# Mutating a minibinder against a Bifidobacterium ATPase

The target was an ATPase from *Bifidobacterium gallicum*, possibly a single domain of it.

Target sequence: MRYEVYFIFDRGQQLEGIVFIELLRRGYQVHVGRMGSTEIDFVAERGQQRWYIQVTWSMANEVTRERELAPLRQITDAFPRLVLTMDRTDVGTGVTADGIQIMHAVDWLLGEGTLPGQY

Starting binder: LEEEIRELEREAGGNNSAEELLELQERANDIASRISEDDPLYDEAMNVAYRIAFKAAEGLQKTTDPEERRQYDRSIRMYILLLSGYAQAKFRQ

The predicted pose of the binder on its target:
């Protein structure tokens, strides 16, 4: 808890905060997801829709990349899984081999990179 | 610049209309644009800009007035663009 307050000024936490607000603006109910001993940044729900969302400043190094992707890989339902990143090199083709979508956070926030089928 | 940041931080801590928050957001973004991204004062300016944007977002959730919504939305989008510029600088080294 005190550690979380200390990180309020962290750019990654600020990015998470603004993504949280944007999800609320789009009409989602938003929860912090727990997957065993790991957390998913957001579980966003609206009607029958659900998104599992990780938010990162960058995951260019392999350790960070695994840390961001691993919780999403534990999800066994068919709802979409998304990583929002500030580093465009992370986006690649926009999806991992196992179906996790990757999108630049600013594109998502401003609507320029709205996901296909977004409503 | 440090004095400007402290004054802005104090004003942002009060009760602010949507119009006032937008003005504060413009000031925060302007201050940040004049500071080197490697200067600790830049981080302080970015933090104030974030707080203003977050307050605007809270206001957006509570209002149905179209003009207030436009002003809150603009404050939020200005912060997003500021954050985008910071990220571009950090990743291009």
């Amino acid at each position: 808890m005190r550690y979380e307050v200390y990180f309020i000024f962290d750019r990654g936490q600020q990015l998470e905060g603004i993504v949280f607000i944007e999800l609320l603006r789009r009409g989602y109910q938003v929860h912090v997801g727990r997957m065993g001993s790991t957390e998913i940044d957001f579980v966003a729900e609206r009607g029958q829709q659900r998104w599992y969302i990780q938010v990162t400043w960058s995951m260019a190094n392999e350790v960070t990349r695994e840390r961001e992707l691993a919780p999403l890989r534990q999800i066994t339902d068919a709802f979409p899984r998304l990583v929002l990143t500030m580093d465009r090199t992370d986006v690649g083709t926009g999806v991992t081999a196992d179906g996790i979508q990757i999108m630049h956070a600013v594109d998502w926030l401003l609507g320029e990179g709205t996901l296909p089928g977004q409503y | 610049l440090e004095e400007e940041i402290r004054e802005l931080e104090r004003e942002a801590g009060g009760n602010n209309s949507a119009e006032e928050l937008l003005e504060l957001q413009e000031r925060a973004n302007d201050i940040a644009s004049r500071i080197s991204e490697d200067d600790p004062l830049y981080d302080e300016a970015m933090n104030v800009a974030y707080r203003i944007a977050f307050k605007a977002a809270e206001g957006l959730q509570k209002t149905t007035d179209p003009e207030e919504r436009r002003q809150y939305d603009r404050s939020i989008r200005m912060y997003i663009l500021l954050l985008s510029g910071y990220a571009q600088a950090k990743f291009r080294q």

All structures and mutational effects described here were computed, not measured in experiments.

## The early turns of helix 4

The first mutant, I76M, scored above the starting design. Binder Ile76 had no stable partner, whereas methionine just grazed the target's Ile21 and Glu22. Its longer, flexible chain may have offered extra reach, though such light contact explains little. This mutant became the reference.

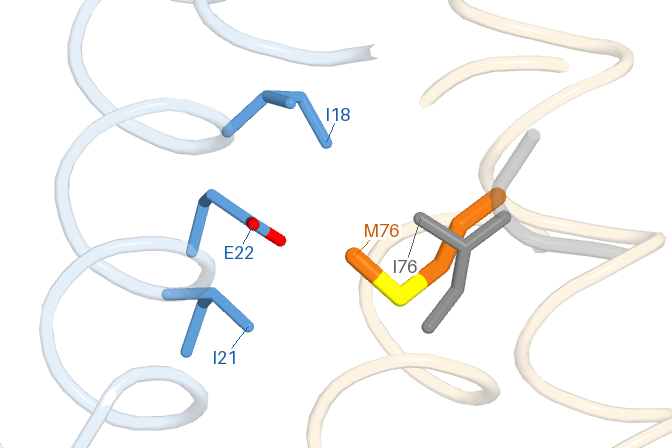
I76M beside target Ile18, Ile21 and Glu22, with the old side chain in gray, the new one in orange and target residues in blue. Here and below, any dashes link polar atoms that lie close in one sampled model; the text goes by what most predictions agree on, which may be fewer bonds.

R70G ranked about level with the reference. Binder Arg70 had rested against target Gln118, and glycine gave up that contact, which was apparently dispensable. The mutation was not kept.

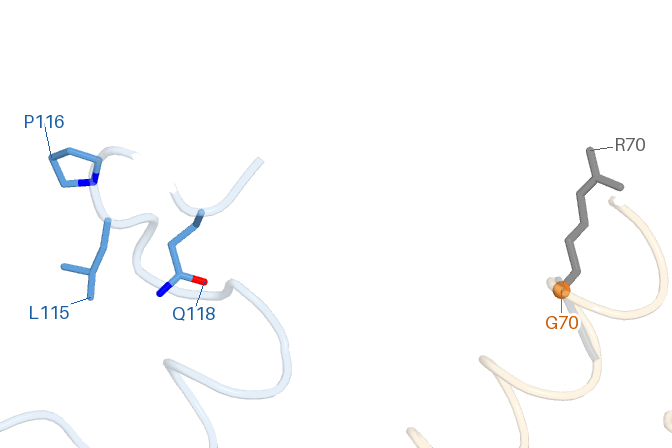
R70G with target Leu115, Pro116 and Gln118.

R77I underperformed in silico. Both arginine and isoleucine lay against target Leu110, so the contacts did not explain the drop. A long chain with a polar tip may have suited this spot better than a branched hydrocarbon.

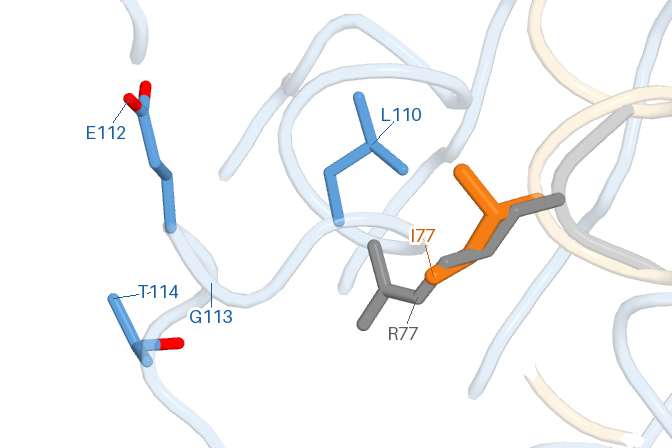
R77I near target Leu110, Glu112 and Thr114.

## Helix 3 and its neighbor

Q61F ranked worse than the reference. Phenylalanine met target Leu24 just as glutamine had, and the larger hydrophobic ring found no further partner. Why it did harm was unclear.

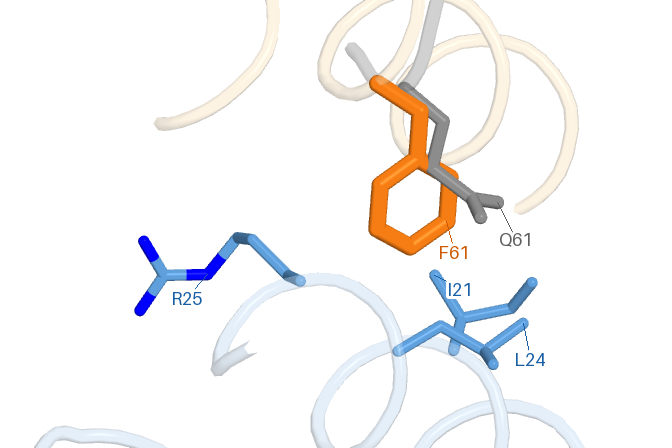
Q61F with target Ile21, Leu24 and Arg25.

With Y50I, the binder scored far below the reference. Its Tyr50 had packed against target Gln14 and Ile18, and the mutant could not be placed reliably on the target. Isoleucine probably lacked the reach and flat surface of the aromatic ring.

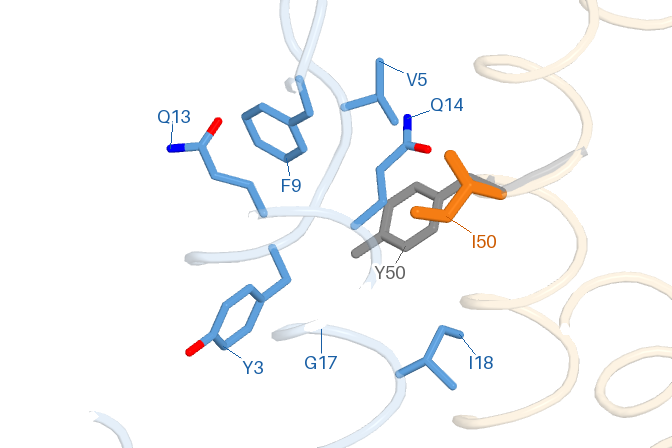
Y50I laid onto the earlier pose, with target residues including Gln14, Gly17 and Ile18.

The double mutant L60W/R77E ranked far worse. Binder Leu60, on helix 3, had touched target Arg25, and binder Arg77, on helix 4, had touched target Leu110. No dependable binding mode emerged after the change. Added bulk, the reversed charge or both could have been responsible.

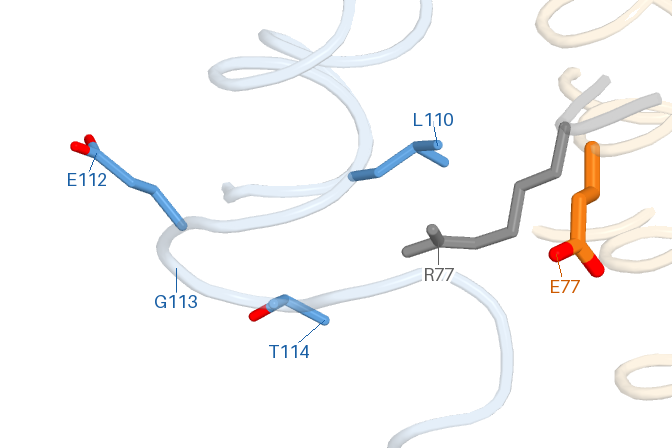
R77E near target Leu110, Glu112 and Thr114.

## Along the face of helix 4

I80W/S84D outperformed the reference in silico. Binder Ile80 had sat against target Ile18, Val106, Leu109 and Leu110, while tryptophan kept both leucines and reached Glu22. Binder Ser84 had contacted only target Val106. Aspartate retained that contact and added a salt bridge to target Arg88 and a hydrogen bond to His104.

The binder also shifted, pairing its Asp73 with target Arg25 and ending a close approach between that arginine and its own like-charged Arg69, although its Met46 and Arg77 lost contacts. A broad ring against leucines and an acid beside arginine both made chemical sense, but neither mutation was tested alone. Both were carried forward.

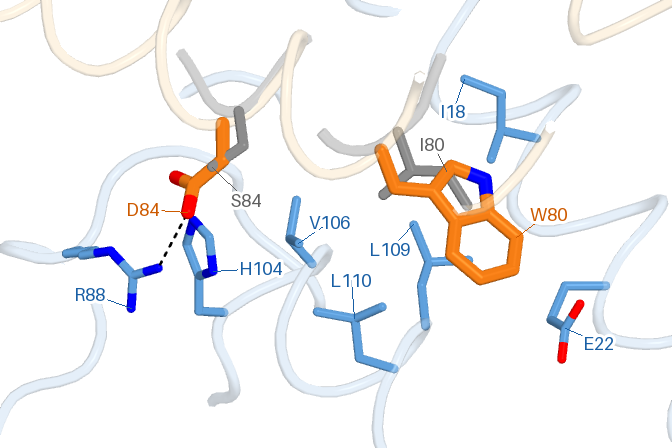
I80W/S84D with target residues including Glu22, Arg88, His104, Leu109 and Leu110.

Y86W scored far below this new reference. Binder Tyr86 had lain against target Arg11 and Trp57, and with tryptophan the modelling gave no trustworthy complex. The fused rings may have been too wide, or the tyrosine hydroxyl may have mattered.

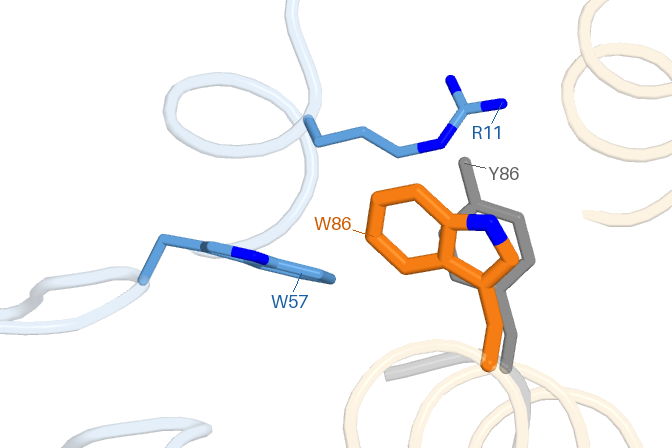
Y86W beside target Arg11 and Trp57.

L83V underperformed by a wide margin in silico. Binder Leu83 had nestled against target Trp57 and Met86, but the mutant's position on the target was uncertain. Valine is shorter and less favorable in a helix, so it plausibly left this hydrophobic site poorly filled.

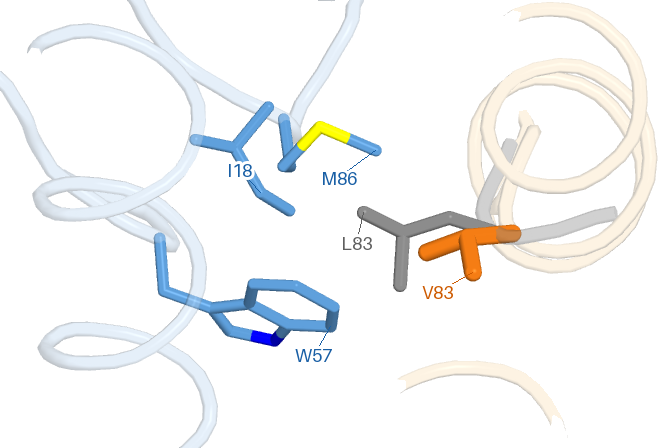
L83V laid onto the earlier pose, with target Ile18, Trp57 and Met86.

Next came Y79L/F91Q, which ranked far worse. Leucine at binder position 79 preserved the contact with target Ile18. Binder Phe91, however, had covered target Trp57, Ser58, Met86 and Asp87, and glutamine held none of them steadily. The binder moved and lost hydrogen bonds to target Arg11. Removal of the phenyl ring was a likely cause, though its effect could not be separated from that of Y79L.

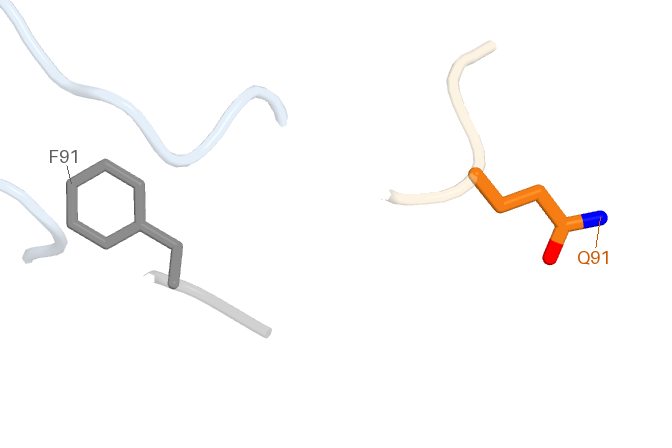
F91Q with the old binder laid onto the new pose and no target residue close enough to draw.

D73G/L83V also scored far below the reference. It removed the acid that paired with target Arg25 and shortened the side chain facing target Trp57 and Met86, leaving no convincing docked arrangement. L83V alone had already caused a large drop, so the cost of D73G remained unknown.

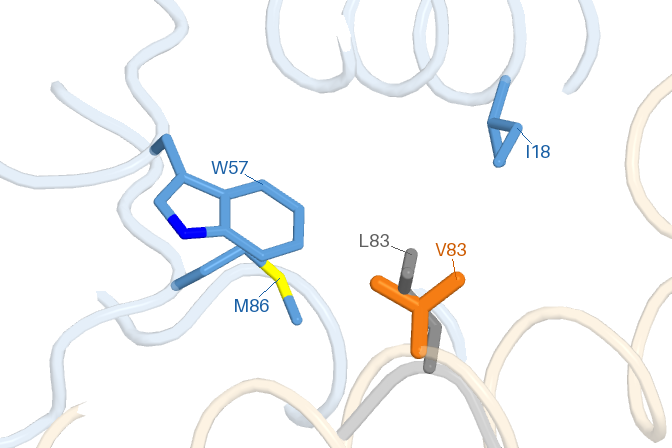
L83V from the double mutant, with target Ile18, Trp57 and Met86.

Enlarging the same position with L83W ranked far worse as well. Tryptophan kept target Met86 but traded Trp57 for Leu15 and Ile18. In the shifted pose, binder Asp43 and Asn47 lost their polar links to target Arg11. Together with the valine result, this suggested a site closely fitted to leucine.

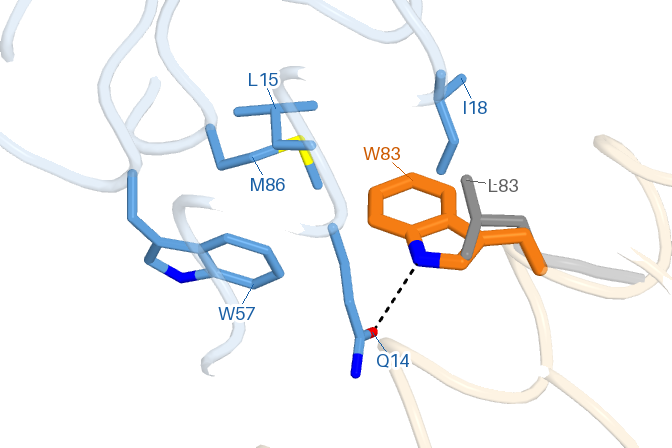
L83W with the old binder laid onto the new pose, near target Leu15, Ile18, Trp57 and Met86.

D84E underperformed heavily in silico. Glutamate kept the salt bridge to target Arg88 and the contact with Val106, but touched His104 without hydrogen bonding to it. The extra methylene probably spoiled the carboxylate's alignment, suggesting that length mattered even when charge was conserved.

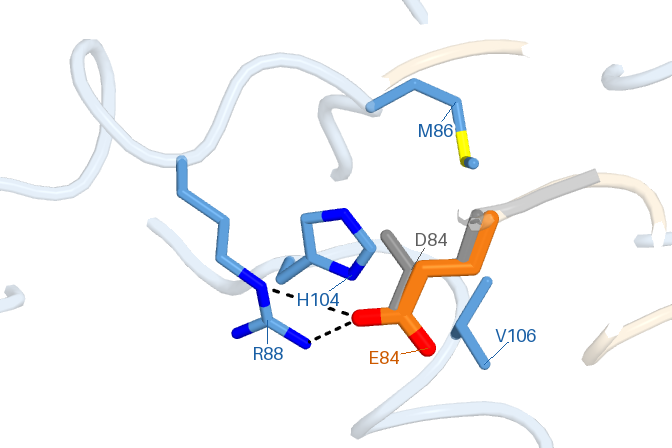
D84E among target Met86, Arg88, His104 and Val106.

## Across helices 3 and 4

A53W, on helix 3, ranked better than the reference. Alanine had made no lasting contact, while tryptophan lay against target Ile18 and Ile21, probably covering hydrophobic surface beyond a methyl group's reach. As the pose adjusted, binder Tyr79 hydrogen bonded to target Gln14, binder Arg77 returned to target Leu110, and binder Trp80 left target Glu22. The mutant became the reference.

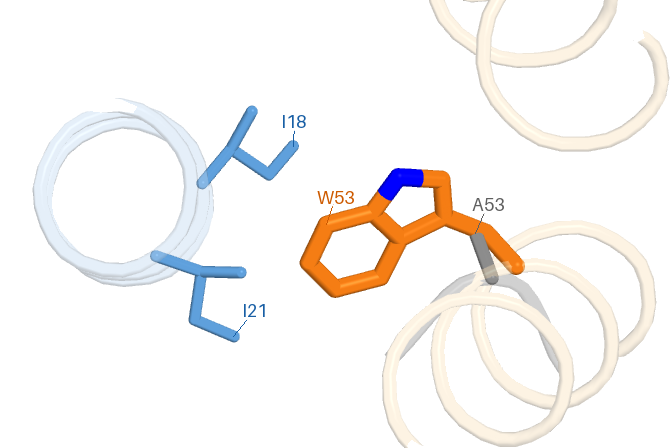
A53W beside target Ile18 and Ile21.

The charge reversal D43R scored far below that reference. Binder Asp43, on helix 3, had formed a salt bridge with target Arg11, whereas arginine only brushed target Phe9. Binder Asn47 and Tyr86 also lost their contacts with target Arg11, consistent with a second positive charge disturbing the whole cluster.

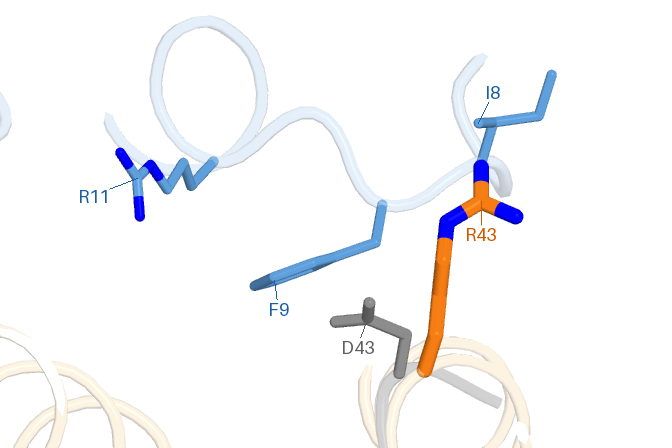
D43R with target Ile8, Phe9 and Arg11.

On helix 4, D84E/A87K ranked far worse. Glutamate again lost the hydrogen bond to target His104. Binder Ala87 had tucked against target Trp57 and Met86, but lysine found no steady partner, and the shifted binder lost polar links to target Arg11, Gln14 and Arg25. A long, charged chain seemed ill suited to that hydrophobic patch, but D84E alone had been very costly earlier, so lysine's share was unclear.

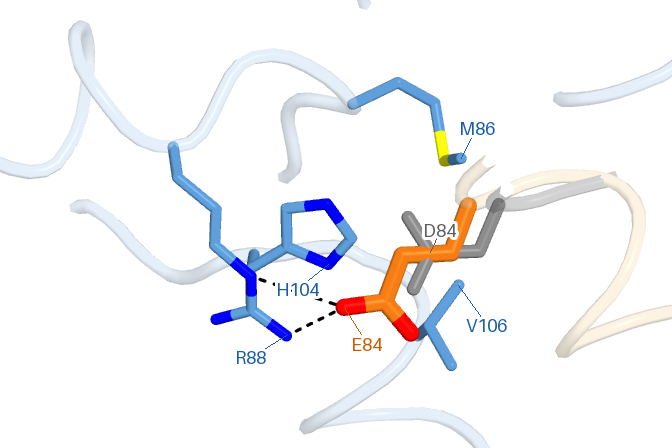
D84E from the double mutant, with target Met86, Arg88, His104 and Val106.

## The interface as a whole

The best design carried A53W/I76M/I80W/S84D. It ranked far better than the starting binder, and its interface was predicted with confidence.

Final binder: LEEEIRELEREAGGNNSAEELLELQERANDIASRISEDDPLYDEAMNVAYRIWFKAAEGLQKTTDPEERRQYDRSMRMYWLLLDGYAQAKFRQ

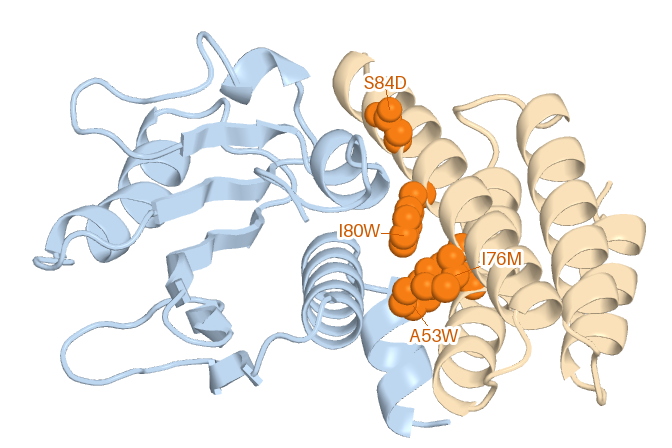
The final complex, with the target in pale blue, the binder in pale orange and side chains that differ from the start as orange spheres.

The predictions favored broad aromatic coverage of this target. Binder Tyr50, Trp53 and Tyr79 lined the target helix bearing Gln14, Ile18 and Ile21, while binder Trp80, introduced together with Asp84, spanned target Ile18, Leu109 and Leu110. Around target Trp57 and Met86, the preferred binder combined leucine at 83, tyrosine at 86, a small alanine at 87 and phenylalanine at 91, although the last two were changed only in double mutants.

They also favored acids facing the target's arginines. Binder Asp43, helped by Asn47, held target Arg11, binder Asp73 met target Arg25, and binder Asp84 engaged both Arg88 and His104 on the target.

By these predictions, the binder changes to avoid were a positive charge at 43, isoleucine in place of the ring at 50, a longer acid at 84, resizing Leu83 and enlarging Tyr86. Hydrophobic swaps at 61 and 77 also ranked worse. Extra bulk helped most clearly at 53, where a small side chain had left nearby hydrophobic surface within reach.